The target is a GIY-YIG nuclease family protein from Streptomyces, possibly a single domain of it.

Target sequence: MTIHQGRTALYRLYNAEGKLLYIGISQNPDVRWGQHSTTKPWWGDVEERKVEWHETRPLAAAAEVASIEAEQPLWNSNHATRPTGDPDADALYEDHRRNLEEARALLPAVREQAAADLKAGATVSQLAKLTGLTPEYFRRIARAEGVERLRPPTVGKLKPEGEPS

Starting minibinder sequence: SEELEEKIEFFENSVEMAENQYEDIVQFIKEVKAMEGISEEEMEQYIKVLERMIEEYIEQLGEVVHAYQLIVEALQ

Structure prediction before any mutation:
């Protein structure tokens, strides 16, 4: 993995009538489309896909911002990308937070699988790297399952997921 | 099984995507901080791009958890 491999696709998804449904960016659009196919209710309407490659993610993101504003795709947000107290912008940010909270509600099942992987020899660092979850999360699972090959704790600072204070 | 292996590969690809997005965000912030003579208007545009990159990264973290959940469900 290198931080300099940055070619990023800007993709446009259309329905059978040629209506623009969604604009997004990805370094691997096939994987991203696979994600959409499992999480987006509109995916079944997609009939045509167009890809425009950019040399870096910031260039693709700039093109995405401009294209969403100009072309008004059906399933992207129609409000500004910068939160300004606009209720539609706040709703989009809240949707992202809700997705993380729903993923968090599934953590008991994730915890069971991580415990099984740890008993099979996976390390806390490997699971934290693979999932993007903090090493502290997996350490708690390892302790609960009696696995003794722990690394020293790394204190996680991730509190944006709406954990109650 | 072959179906489980496909879900694991999908999960690993999703993690790699999240890692690449995070690294690109860090690099972009570093590059913007190193720029000199940036007008307020130019800085505002860089901030809009950064905000979009961060929003996509947050969504990608949700996709990673969802991909892992698919593995857990397949093991039931």

All structures, and the effect of every sequence change, are inferred from computational prediction rather than measured.

The first variant carries E59->D and V65->A, both in binder helix 2, and underperforms the starting design in silico. D59 is shorter than the glutamate but still forms salt bridges with target R32 and K40, and binder position 65 has no stable contact with either side chain. The binder adopts a different pose, which these contacts do not explain. The starting design remains the running best.

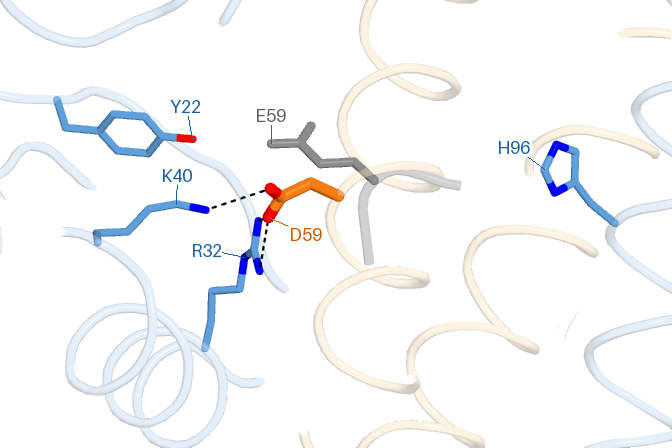
E59->D beside target Y22, R32, K40 and H96, with the old side chain in gray, the new one in orange and target residues in blue. In every panel, a dashed line is a polar contact in that particular model; the discussion ignores those that don't recur across predictions.

E12->M and E23->D, in helix 1, are together predicted to impair binding severely. Binder E12 has no stable contact beforehand, and E23 only grazes target T2 and I3. The variant cannot be placed on the target with confidence, so there are no new contacts from which to infer a cause.

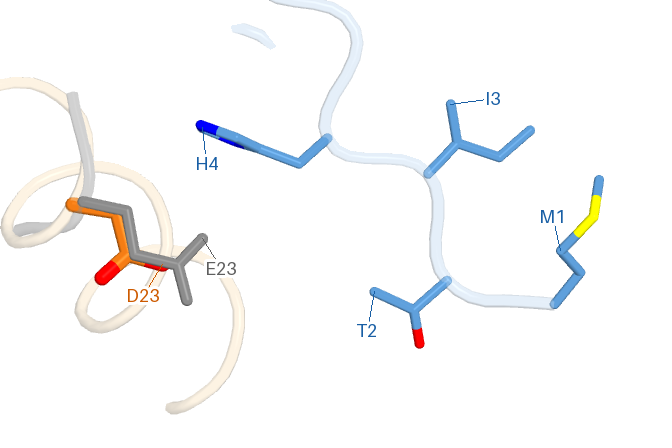
E23->D, with target M1, T2, I3 and H4.

With E23->L in helix 1 and V49->Y in helix 2, computed binding goes down. L23 gives up the glutamate's marginal contact. Binder V49 rests on target P58 and A62, whereas Y49 lies against target I25, A61 and V65 in a different pose. The aromatic ring may be too large for the valine's site, although the two mutations are not separated.

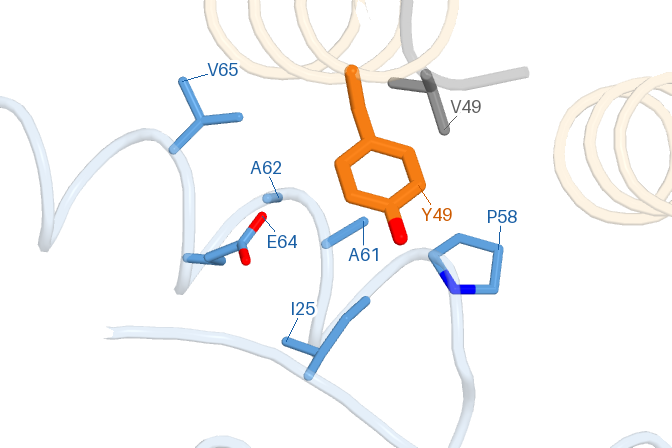
V49->Y, with target I25, P58, A61, A62, E64 and V65.

Introducing E56->N and E63->S into helix 2 improves the modelled interface. Binder E56 originally pairs with target R32; in the shifted pose, N56 hydrogen-bonds to target E64 instead. Binder E63 has salt bridges to target R32 and K40 and a hydrogen bond to T39, which S63 trades for a hydrogen bond to R32 while staying against Q35. Three binder glutamates, including E59, had shared one arginine, so neutral polar residues may relieve crowded charge and suit the nearby target E64. This variant becomes the running best.

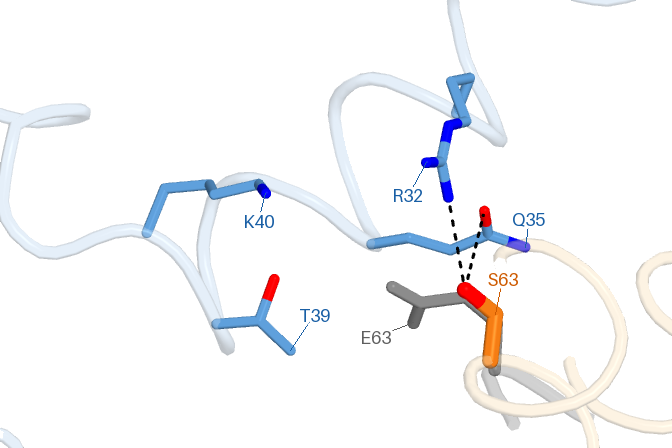
E63->S, with target R32, Q35, T39 and K40.

M17->E in helix 1 with Q60->E in helix 2 comes out ahead in the prediction. Binder M17 lies against target V31 and R32, while E17 forms a salt bridge with target R57. Binder Q60 only brushes target R32 and Q35, but E60 makes a salt bridge to the first and a hydrogen bond to the second. As the pose shifts, binder K48 pairs with target E69, and binder V49 and M53 reach target A61. Acids near R32 thus seem useful when suitably placed, though either mutation could account for the gain. Both are carried forward.

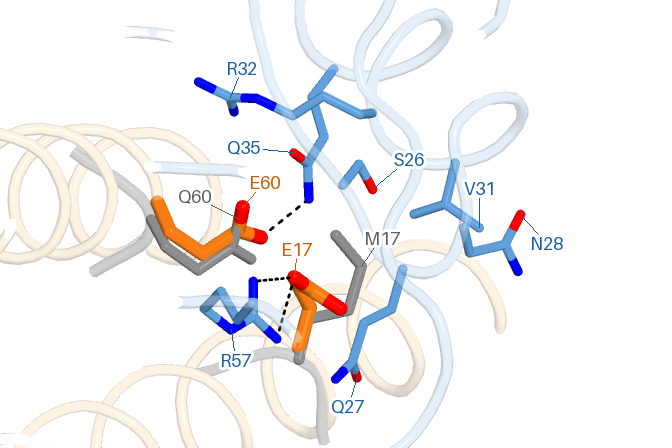
M17->E and Q60->E, with target S26, Q27, N28, V31, R32, Q35 and R57.

Computed binding falls sharply with F28->L in helix 1 and E55->K in helix 2. Binder F28 sits against target P58, a favorable type of contact between an aromatic ring and a proline. L28 has no stable contact, and the pose is different. Binder position 55 stays clear of the target before and after, making the lost ring the likelier cause.

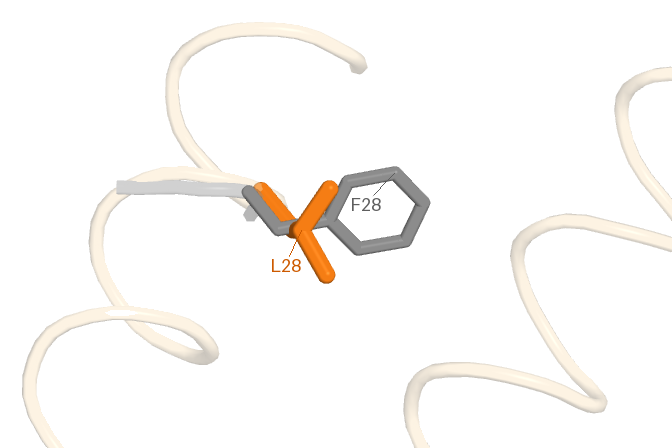
F28->L, with the old binder superposed on the new pose and no target residue near enough to draw.

The helix 1 pair N13->I and Q21->K underperforms the running best by a wide margin in silico. I13 contacts target V31, just as the asparagine does. Binder Q21 lies along target R57, but K21 brings a positive charge close to both R57 and R32. Repulsion from these arginines is a plausible reason for the loss and for the changed pose.

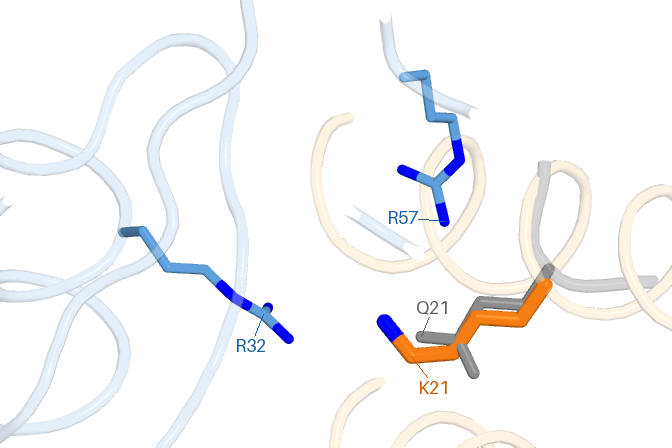
Q21->K, with target R32 and R57 and the old binder superposed on the new pose.

E3->K in helix 1 with E55->K in helix 2 leaves computed binding essentially unchanged, and the running best is retained. Neither position contacts the target stably with either charge, although binder V49 loses touch with target A61. The tolerance of K55 here supports the inference that F28->L caused the earlier drop.

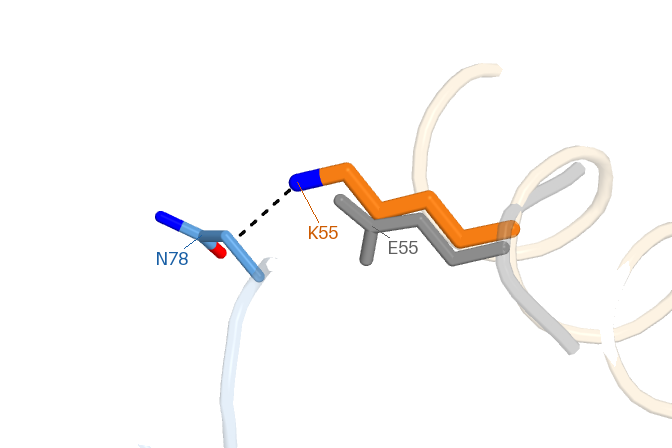
E55->K, with target N78.

E60->Q and S63->E restore two starting residues in helix 2, and the modelled interface deteriorates. Q60 gives up the salt bridge to target R32 and the hydrogen bond to Q35. E63 replaces the serine's hydrogen bond to R32 with a salt bridge and still contacts Q35. The pose shifts, with binder N13 leaving target V31 and binder E59 no longer lying against R32. The net charge is the same, which suggests that placement matters: an acid at 60 with a serine at 63 is the preferred arrangement.

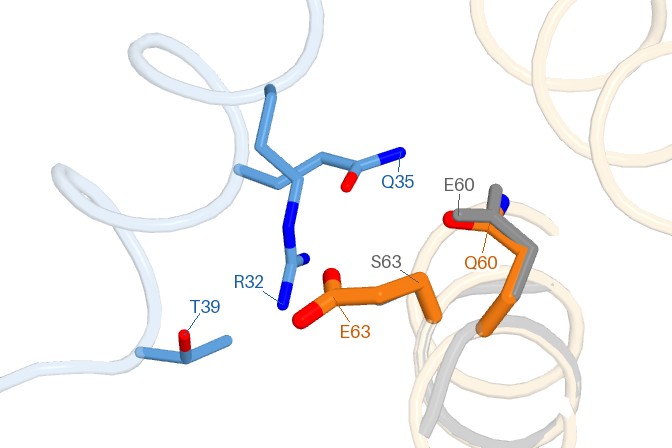
S63->E and E60->Q, with target R32, Q35 and T39 and the old binder superposed on the new pose.

The single mutation N13->K, in helix 1, is predicted to improve binding. Both side chains contact target V31, and no new salt bridge appears. The lysine's long aliphatic stem may cover the valine better, but the contacts alone do not establish why it helps. K13 joins the running best.

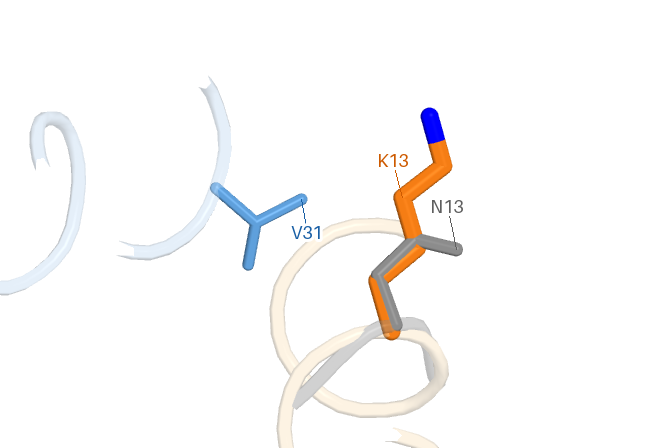
N13->K, with target V31.

S14->D and D24->S, both in helix 1, come out far behind in the prediction. D14 preserves the serine's hydrogen bond to target Q35. S24 still touches target R57 but lacks the aspartate's salt bridge to it and its hydrogen bond to target Q27. In the shifted pose, binder E17 and N20 gain contacts with target Q27, while binder F10 leaves target G34 and Q35 and binder H66 loses a hydrogen bond to the backbone of target T38. Either the missing ion pair or the larger residue at 14 could be responsible.

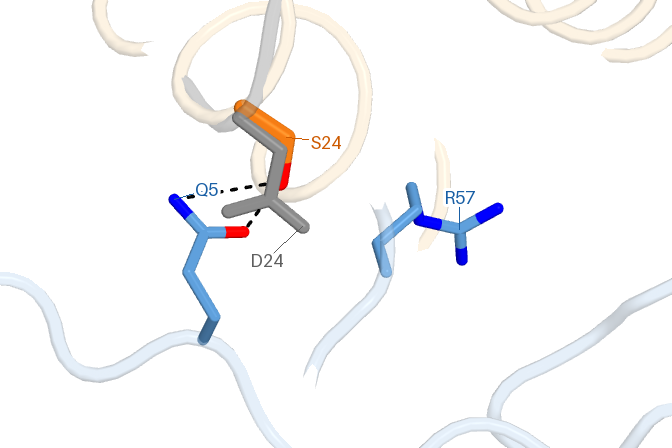
D24->S, with target Q5 and R57 and the old binder superposed on the new pose.

The modelled interface deteriorates markedly with N20->D in helix 1 and M53->F in helix 2. Binder position 20 only skims target Q27 and R57 in both forms. F53 contacts target R57, P58 and A61, much as the methionine does, and the pose shifts. A rigid ring may fit this surface less well than a flexible chain, but the contacts give no clear explanation.

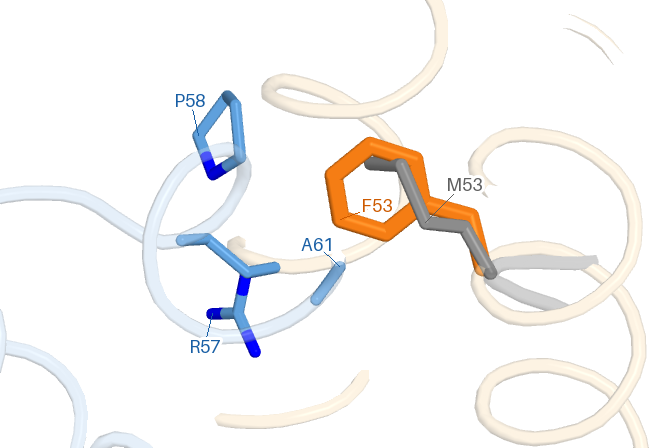
M53->F, with target R57, P58 and A61 and the old binder superposed on the new pose.

Q45->Y and V49->N, a turn apart in helix 2, are predicted to impair binding. Y45 settles on target A62, which the glutamine hardly reaches, while N49 keeps A62 but loses the valine's contact with target P58. The shifted pose adds contacts from binder R52, N56 and L70 to target A61, I25 and T38, respectively, without a net benefit. Taken with the tyrosine variant at 49, this suggests that a small nonpolar residue suits that position, although neither replacement is tested alone.

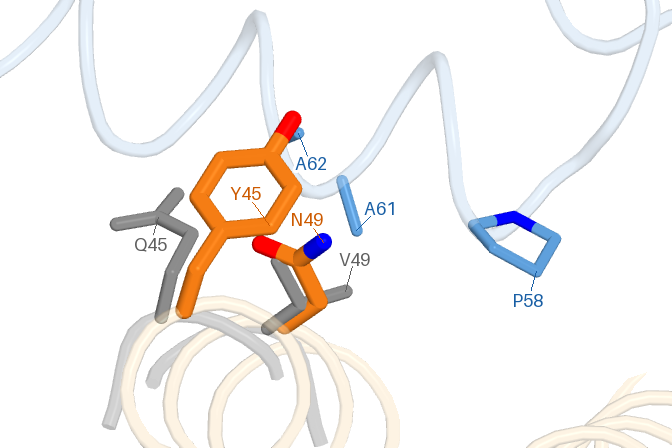
V49->N and Q45->Y, with target P58, A61 and A62.

A variant with Q21->N in helix 1 and R52->K in helix 2 performs on a par with the running best in silico and is not adopted. N21 stays against target R57. K52, like the arginine, lies on target E64 and V65 and forms a salt bridge with E64. Each mutation conserves both charge and contacts, consistent with the unchanged result.

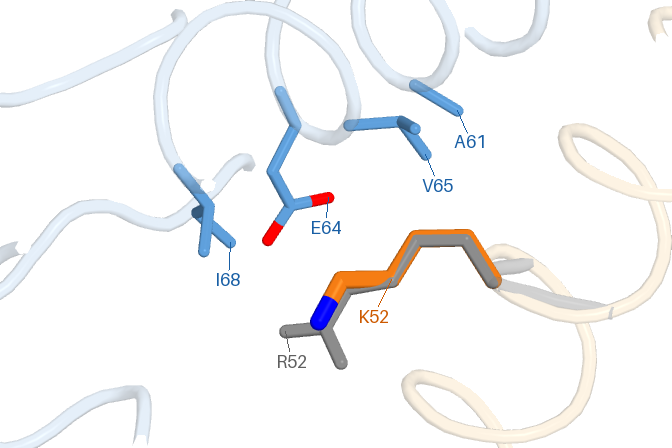
R52->K, with target A61, E64, V65 and I68 and the old binder superposed on the new pose.

F10->W in helix 1 and L70->Y in helix 2 send computed binding steeply down. Binder F10 covers target G34 and Q35, but W10 retains only G34. Y70 presses on target T38, which the leucine only grazes, and binder H66 loses its hydrogen bond to the T38 backbone. This end of the interface may have little room for larger rings, though the effect cannot be assigned to either one.

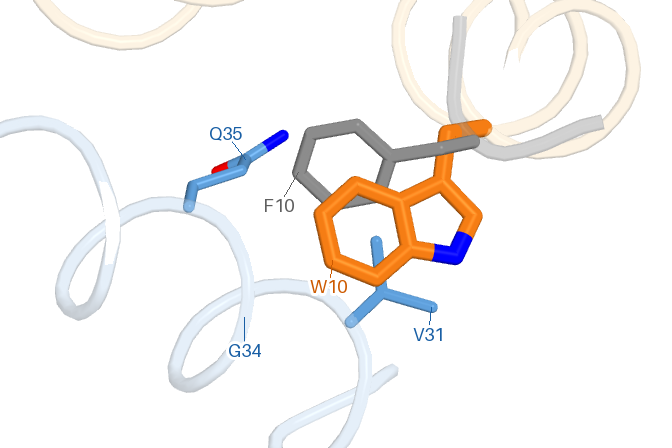
F10->W, with target V31, G34 and Q35.

Combining S14->I and D24->E in helix 1 is predicted to impair binding strongly. I14 touches target Q35 without the serine's hydrogen bond, while E24 keeps the aspartate's contacts with target Q27 and R57, including the salt bridge. The pose shifts, binder S63 loses its hydrogen bond to target R32, and binder H66 detaches from target T38. Since the ion pair at 24 survives this time, bulk at 14 is a plausible cause shared with the D14 variant, although both variants also replace D24.

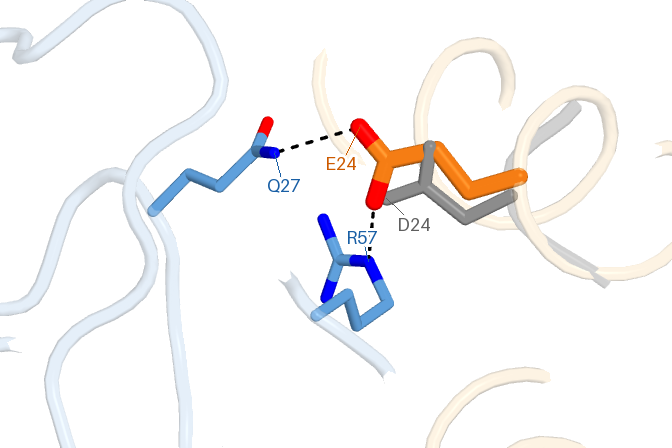
D24->E, with target Q27 and R57 and the old binder superposed on the new pose.

S14->G with Q21->M, also in helix 1, outperforms the running best in silico. G14 gives up the hydrogen bond to target Q35 and only lightly touches it and V31. M21 lies along target R57 as the glutamine does, with a nonpolar chain suited to the arginine's stem. In the shifted pose, binder E17 hydrogen-bonds to the backbone of target Q27 and binder N20 also bonds to that loop residue, while binder F10 leaves target Q35 and binder M53 leaves target R57. The serine's hydrogen bond appears dispensable, and small size at 14 may matter more, but M21 could equally supply the gain. Both mutations are kept.

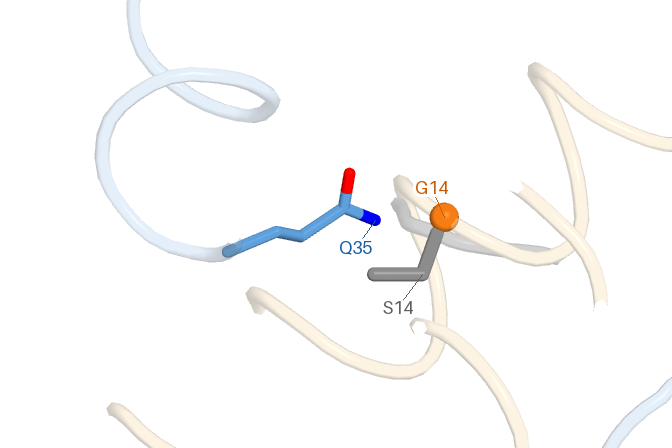
S14->G, with target Q35 and the old binder superposed on the new pose.

H66->N, in helix 2, makes no appreciable difference to computed binding. Binder H66 rests on target T38 and T39; N66 hydrogen-bonds to T38 and stays against T39. The pose shifts, bringing binder F10 onto target V31 and Q35 and binder I58 onto target A103, with no overall advantage. Either polar side chain seems to suit these threonines, and H66 is retained.

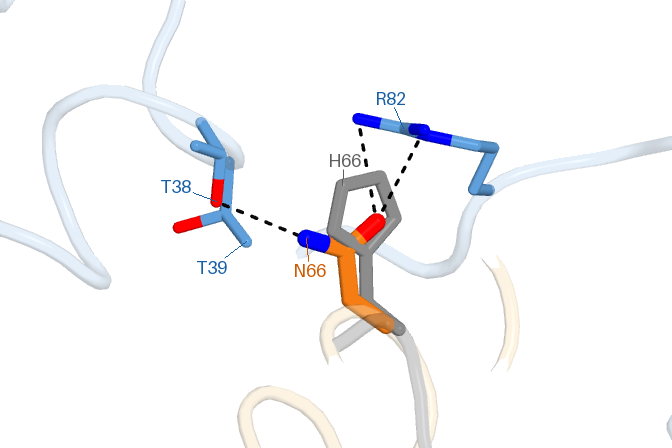
H66->N, with target T38, T39 and R82 and the old binder superposed on the new pose.

The best design overall carries N13->K, S14->G, M17->E, Q21->M, E56->N, Q60->E and E63->S. It far outperforms the starting design in silico, and its interface is predicted with confidence.

Final sequence: SEELEEKIEFFEKGVEEAENMYEDIVQFIKEVKAMEGISEEEMEQYIKVLERMIENYIEELGSVVHAYQLIVEALQ

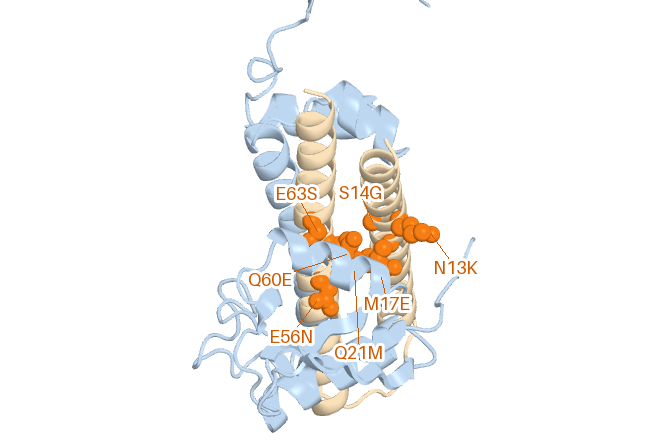
The final complex, with the target in pale blue, the binder in pale orange and side chains that differ from the start as orange spheres.

The predictions favor a binder that places acids precisely around two target arginines. Target R57 pairs with binder E17 and D24 and is flanked by an uncharged residue at 21, methionine in the best design. Target R32 pairs with binder E59 and E60, with a serine at 63 alongside, and both E60 and S63 also engage target Q35. The acidic part of the target takes the opposite treatment: arginine or lysine at binder 52 and neutral N56 meet target E64, and binder K48 meets target E69.

Nonpolar contacts center on target P58, A61 and A62, where the predictions favor binder F28, a compact V49 and a flexible M53. Lysine at binder 13 is preferred to asparagine against target V31, glycine at 14 is part of the best combination, and histidine or asparagine at 66 serves target T38 and T39. The changes to avoid, inferred from paired mutations, are a positive charge at binder 21, loss of the ring at 28, a bulky or polar residue at 49, larger side chains at 14 or replacement of D24, and larger rings at 10, 53 or 70.